The target is a DUF3224 domain-containing protein from Saccharophagus degradans.

Target sequence: MQIKGTFNVSQWQETTHVEAPRKMSSAKVQYQLAGDIEGVTDIVYAMCYLSESQAVFQGVHQVSAIINGKKGTFAMLENGEFIAPATSGTWQIVKGSGTEELTNIAGEGTFKAEHGGEMKYELNIRV

Starting binder sequence: MSFVEFIGERTGDEEIYRRLEEAFERGNPDPEEVYRIFREAGISAYGFQMLLLSFAAQTEDEEDIRLFYRLMEVLEEEAR

A model of the two together, with the target as the first chain:
Amino acid sequence: MQIKGTFNVSQWQETTHVEAPRKMSSAKVQYQLAGDIEGVTDIVYAMCYLSESQAVFQGVHQVSAIINGKKGTFAMLENGEFIAPATSGTWQIVKGSGTEELTNIAGEGTFKAEHGGEMKYELNIRV
Amino acid sequence: MSFVEFIGERTGDEEIYRRLEEAFERGNPDPEEVYRIFREAGISAYGFQMLLLSFAAQTEDEEDIRLFYRLMEVLEEEAR
């Protein structure tokens, strides 16, 4: 089934690990999820900067949510890119990571955040 | 919630809160100064964008929206 919504930042803490020749950092991040996913995701990012305004990143999510009245948790893998002022990428649910009413959750999708727009996600899931 | 309070809460960084508070108390803060405060606090251009987008999503205040666009303009200038 297709699910969609928005997200916003509730926590953002960065740490630089390598300054040169390309900056590498990590971030501890939390998003509030709204729409078809009602919940929160806690994320650890690893980020590599190609320039001041361009990065690639990967993240691991621990999502705690209600989806279509079903409560539980699951993990996601994120691959993303930042090309200022746009961000986009993919979310992939880790097979076997679901708990409670979401034990069998699986699926994947995309997210984006663009100039003047909302931060949005779209997933195709099986529950 | 003000921009300064929003950033202070989301980052948990008392120094960025203090520096932003001082800049905004002088009135009409320079967007380049605001961006520099983020950078010096260790927040990347990516983090800056994501925080700005989240701030804009929680407000309908015309002054906040104008501030958002001025700060996004700094980010776009850095991309050139």

All structures here are computed, as is every judgement that a change raises, lowers or preserves binding; none is measured.

When R39F is applied, predicted binding to the target should persist unchanged. Arg39, on the binder's third helix, forms a salt bridge with the target's Glu52. Phenylalanine still rests against that glutamate but cannot pair with its charge, which suggests that the bridge contributes little. The starting design remains the incumbent, the best design so far.

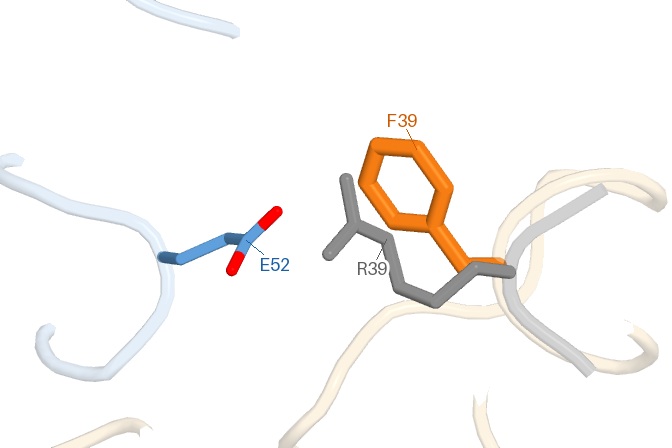
R39F is shown beside the target's Glu52, with the old side chain gray, the new one orange and target residues blue. Dashes in these pictures mark polar contacts in a single prediction; a bond that most other predictions lack is treated as absent in the text.

With Q49F in place, the binder is predicted to outbind the incumbent. Gln49, on the fourth helix, touches the target's Phe82 and Pro85 and hydrogen-bonds to Thr87 and the backbone of Pro85 and Ala113. Phenylalanine gives up those bonds but spreads across Phe82, Pro85, Ala86, Thr87, Ala113 and Glu114, while the binder's Tyr46 picks up a hydrogen bond to Thr87. Covering this largely nonpolar patch with a ring seems worth more than the polar contacts. This candidate becomes the incumbent.

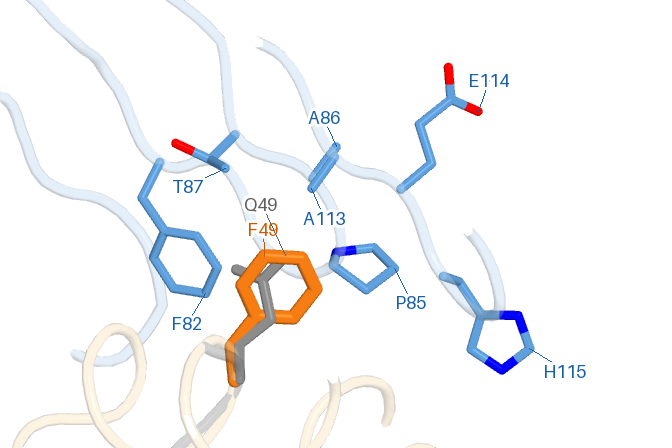
Q49F is shown with the target's Phe82, Pro85, Ala86, Thr87, Ala113 and Glu114.

For binding to the target, L51Q/E76K is predicted to be detrimental. The binder's Leu51, on the fourth helix, lies against the target's Val9 and Trp12, whereas glutamine keeps only Trp12. On the fifth helix, Lys76 stays against the target's Pro85 but loses the hydrogen bond that glutamate made to His115. Either loss could be responsible, and neither replacement is kept.

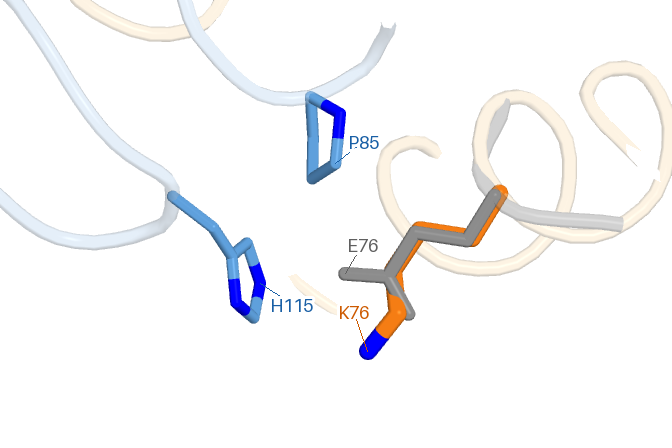
E76K is shown with the target's Pro85 and His115.

The predicted outcome for R39K/L53I/L75Y is a large loss of binding. Lys39 forms a salt bridge with the target's Glu52, which the incumbent's arginine only grazes. Ile53, on the fourth helix, keeps leucine's contact with the target's Met119, and Tyr75, on the fifth, still meets Phe82 and Ala84. Nearby, the binder's Phe49 loses Ala86 and its Glu76 loses Pro85. These modest shifts hardly explain so large a drop, though isoleucine's branching or tyrosine's bulk may disturb the fit. The incumbent stands.

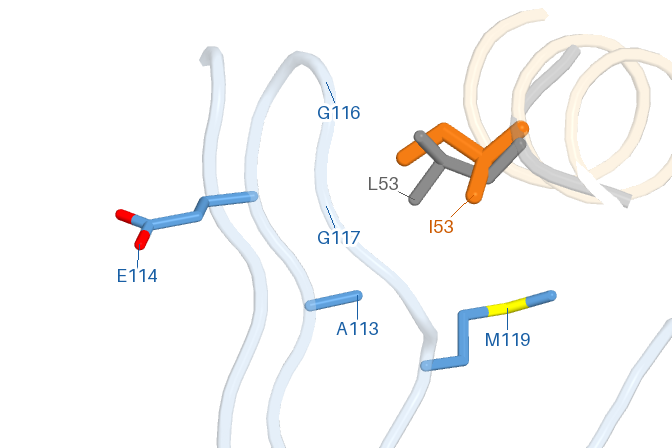
L53I is shown with the target's Ala113, Glu114, Gly116, Gly117 and Met119.

When A45K/L53Y/E76R is introduced, the modelled complex is about as tight as before. At the start of the fourth helix, lysine reaches much farther than alanine, making a salt bridge with the target's Glu52 and a hydrogen bond to Ser53. The binder's Tyr53 extends beyond Met119 to hydrogen-bond with the backbone of Glu114, His115 and Gly116. However, Arg76 loses its hold on Pro85 and His115, and the binder's Phe68 leaves Gly116. Gains and losses may cancel, and the incumbent is retained.

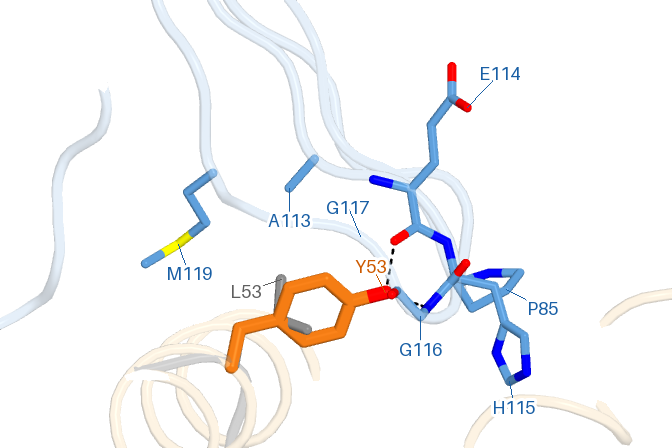
L53Y is shown with the target's Ala113, Glu114, His115, Gly116, Gly117 and Met119.

When F49I/F68Q/Y69Q is applied, binding should weaken sharply. Ile49 keeps only the target's Phe82 and Pro85 from the broad patch that phenylalanine covered. On the fifth helix, Phe68 and Tyr69 rested against the target's Gly116 and His115 respectively, and neither glutamine makes a lasting contact. Stripping aromatic surface from both helices is a plausible cause, although the blame cannot be apportioned. The candidate is dropped.

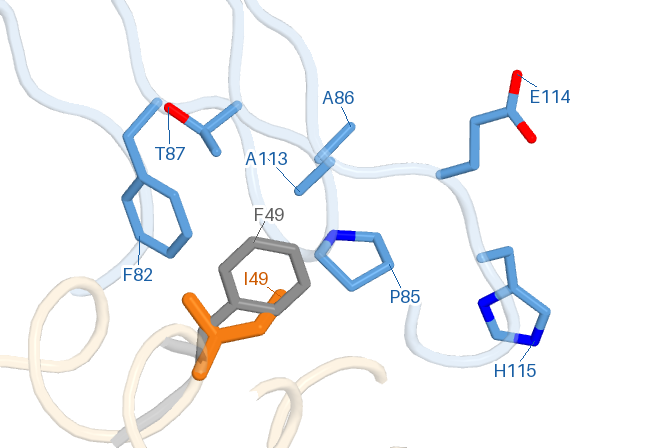
F49I is shown with the target's Phe82, Pro85, Ala86, Thr87, Ala113 and Glu114.

With F68Y/Y69E in place, the binder is expected to bind more tightly than the incumbent. Tyr68 lies against the target's His115 and hydrogen-bonds to the backbone of Gly116, which phenylalanine could only touch. Glu69 gives up the old tyrosine's contact with His115 and has no stable partner in this model. The new hydrogen bond is an attractive explanation, since glycine leaves its backbone accessible, but the replacements are not tested separately. Both enter the new incumbent.

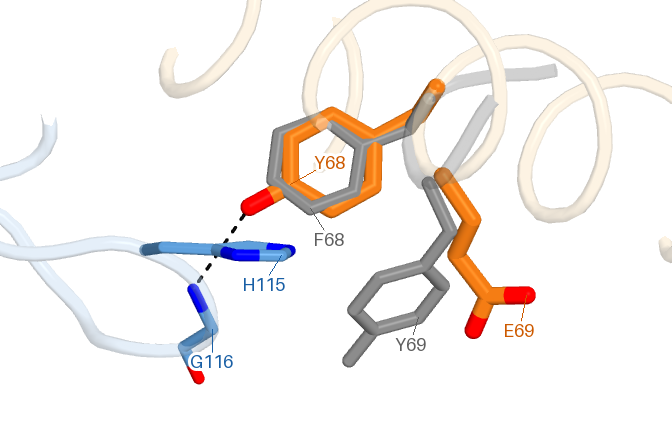
F68Y/Y69E is shown with the target's His115 and Gly116.

For predicted binding, Y46V/Y68T is harmful. The binder's Tyr46, on the fourth helix, sits among the target's Trp12, Met47, Phe57, Phe82 and Thr87. The smaller valine loses Phe57 and Thr87, though it picks up the target's Tyr49. Thr68 loses both His115 and Gly116. Each short side chain appears unable to span the gap that a ring filled, and the incumbent keeps both tyrosines.

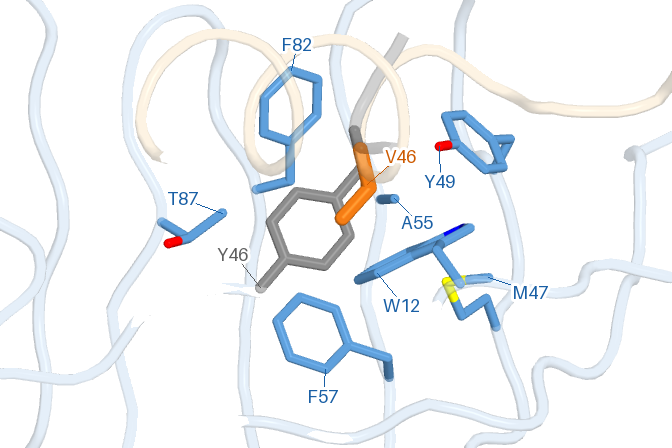
Y46V is shown with the target's Trp12, Met47, Tyr49, Phe57, Phe82 and Thr87.

The computed verdict on Y46F is no appreciable change in binding. Phenylalanine touches the same target residues as tyrosine, giving up only the hydrogen bond to Thr87. This isolated replacement suggests that the hydroxyl is dispensable while the ring fills the hydrophobic pocket. The incumbent stays as it is.

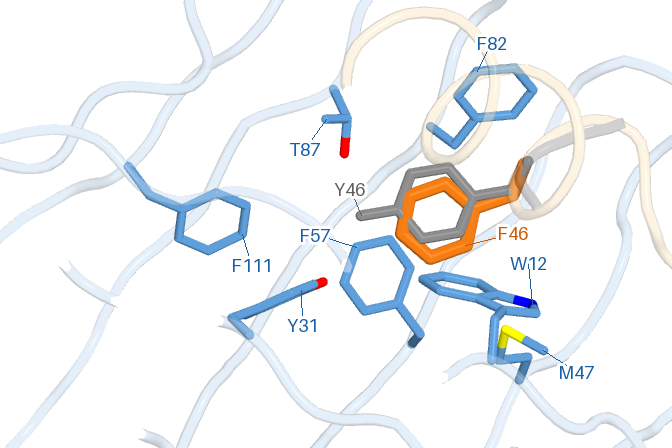
Y46F is shown with the target's Trp12, Met47, Phe57, Phe82 and Thr87.

When R10F/M50W is introduced, the complex is predicted to be far weaker. On the binder's first helix, Phe10 preserves the backbone hydrogen bond with the target's Trp12 but loses arginine's contacts with Val9. On the fourth, Trp50 gains Phe7, Val9, Thr87 and Ala113 while losing Tyr31, and the binder's Leu51 parts from Val9. Touching more residues need not mean fitting better: the rigid indole may crowd a site that suits flexible methionine, although its effect is not isolated. Both replacements are discarded.

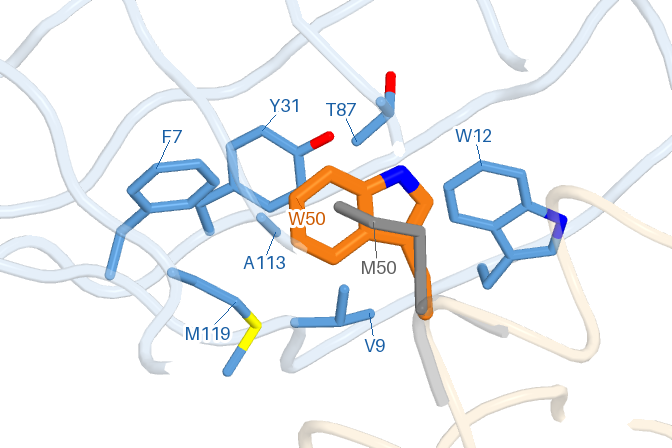
M50W is shown with the target's Phe7, Val9, Trp12, Tyr31, Thr87, Ala113 and Met119.

When Y68W is applied, the hold on the target is expected to weaken. Tryptophan touches the target's His115 and Gly116 but lacks tyrosine's hydrogen bond to the Gly116 backbone. As the only replacement here, it supports the idea that this position benefits from a well-placed hydroxyl more than from extra aromatic area. Tyr68 stays in the incumbent.

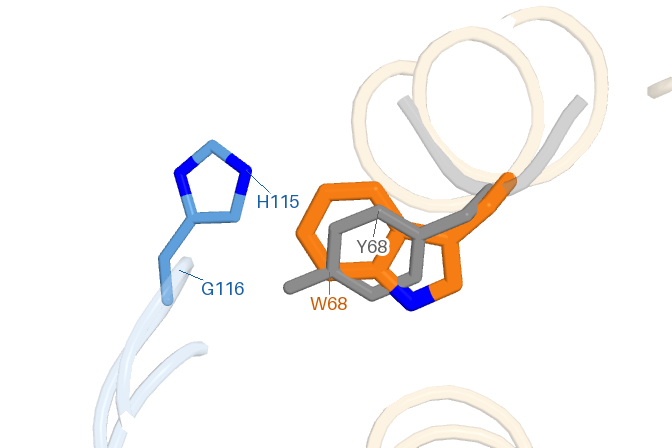
Y68W is shown with the target's His115 and Gly116.

With Y46W in place, the binder appears to match the incumbent in predicted affinity. Tryptophan retains the target's Trp12, Met47, Phe57 and Phe82, and trades Thr87 for Tyr45. This pocket seems to accept different aromatic rings without rewarding the larger one, so the replacement is not carried forward.

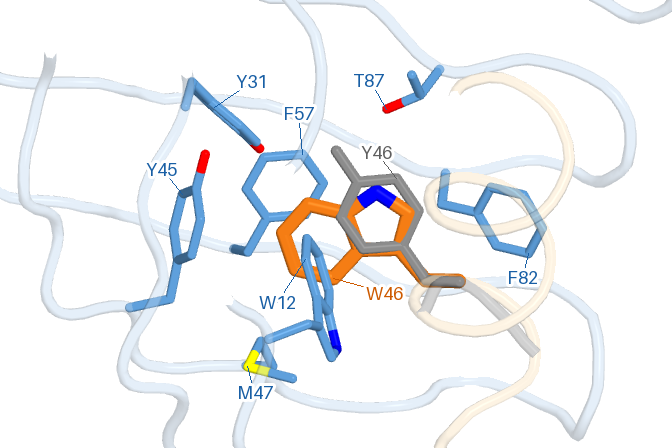
Y46W is shown with the target's Trp12, Tyr45, Met47, Phe57, Phe82 and Thr87.

For binding to the target, Y35Q is computed to be neutral. Tyr35, on the binder's third helix, hydrogen-bonds to the target's Glu52, whereas glutamine makes no persistent contact. As at position 39, a polar link to this loop glutamate seems expendable, perhaps because water can satisfy it equally well. The incumbent is unchanged.

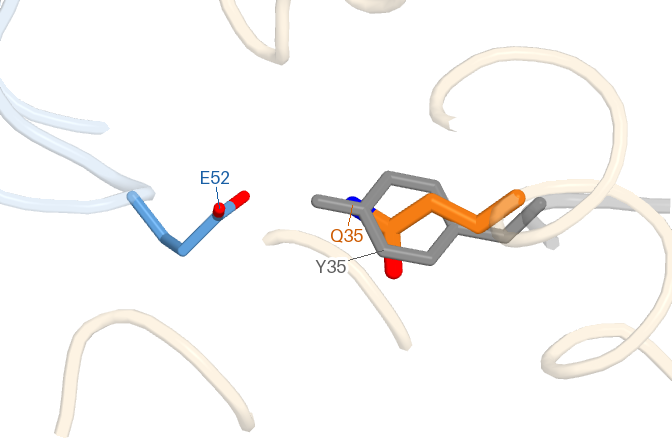
Y35Q is shown with the target's Glu52.

The prediction for Y46A/A79P is a loss of binding. Ala46 touches only the target's Phe82, vacating most of the aromatic pocket. At the end of the fifth helix, Ala79 merely brushed the target's Ser53 and Ala84; proline makes no steady contact and may disturb the last helical turn. The emptied pocket is the likelier cause, in keeping with the valine candidate, though neither isolates position 46. The incumbent holds.

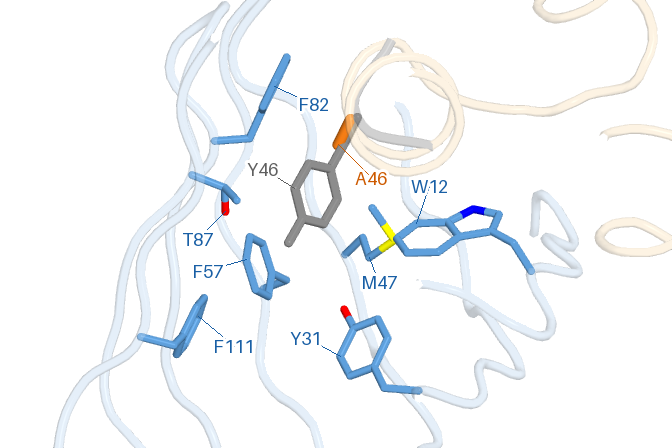
Y46A is shown with the target's Trp12, Met47, Phe57, Phe82 and Thr87.

When R10K is introduced, the modelled complex is essentially no different in strength. Lysine loses arginine's contacts with the target's Val9, including the hydrogen bond, but keeps the contact with Ser10 and the backbone bond with Trp12. Arginine's link to Val9 therefore seems inessential, which hints that its loss alone does not explain the R10F/M50W result. The incumbent keeps Arg10.

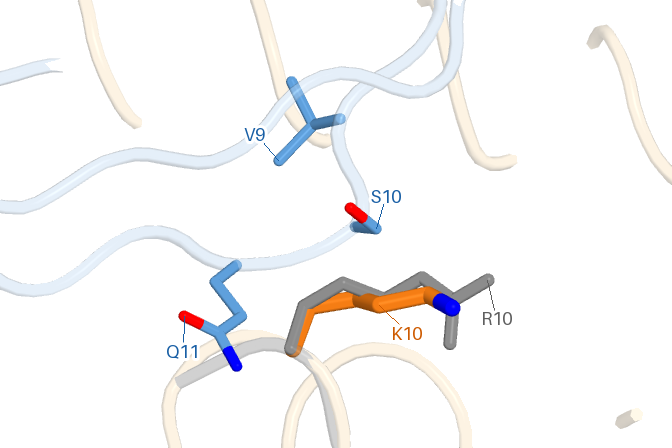
R10K is shown with the target's Val9, Ser10 and Gln11.

When Y46F/L53Q/E78L is applied, binding should strengthen. Phe46 again fills the aromatic pocket. Gln53 keeps leucine's contact with the target's Met119 and adds hydrogen bonds to the backbone of Glu114 and Gly117. On the fifth helix, Glu78 only skimmed the target's Ser53; Leu78 makes a backbone hydrogen bond to it, rests against Glu52 and removes a negative charge near that glutamate. Since Y46F alone was predicted to be neutral, the gain probably comes from L53Q, E78L or both. All three replacements are adopted.

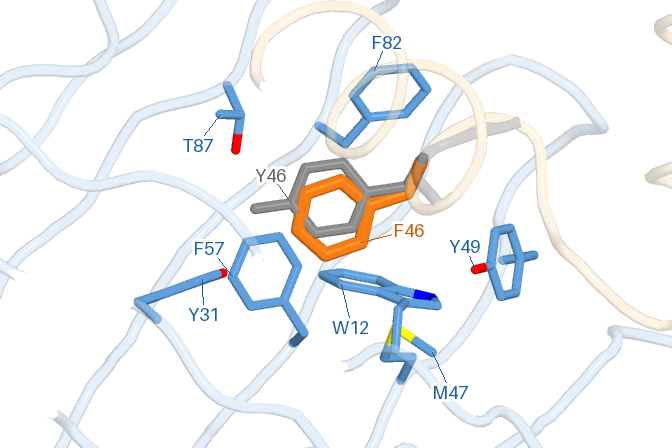
Y46F is shown with the target's Trp12, Met47, Tyr49, Phe57, Phe82 and Thr87.

This last candidate is the best overall, carrying Y46F/Q49F/L53Q/F68Y/Y69E/E78L. It is predicted to bind far better than the starting design, and its interface is modelled with confidence. In this final model, the binder's Glu69 also hydrogen-bonds to the target's His115.

Final binder sequence: MSFVEFIGERTGDEEIYRRLEEAFERGNPDPEEVYRIFREAGISAFGFFMLLQSFAAQTEDEEDIRLYERLMEVLEELAR

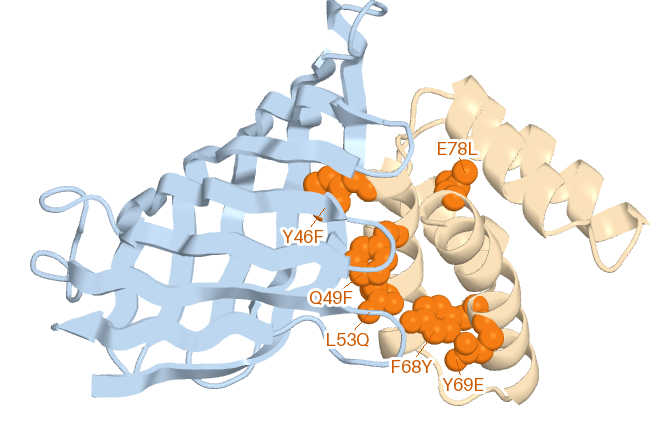
The whole final complex is shown with the target pale blue, the binder pale orange and the side chains that differ from the start as orange spheres.

The predictions favor a binder whose fourth helix lays a hydrophobic face across the target's strands. Position 46 suits phenylalanine, tyrosine or tryptophan in the pocket lined by the target's Trp12, Met47, Phe57 and Phe82. Position 49 favors phenylalanine over the patch spanning Phe82, Pro85, Thr87 and Ala113. The binder's Met50 and Leu51, beside the target's Val9 and Trp12, are best kept, although each was replaced only in combination.

Along the target's stretch from Glu114 to Gly117, the predictions favor hydrogen bonds to the backbone, from tyrosine at binder position 68 and probably glutamine at 53. Leucine at 78 may help near the target's Glu52, whereas polar links to that residue from positions 35 and 39 seem optional. The models argue against tryptophan at 68 and, less certainly because other replacements came along, against small side chains at 46 or 68, isoleucine at 49, tryptophan at 50 and glutamine at 51.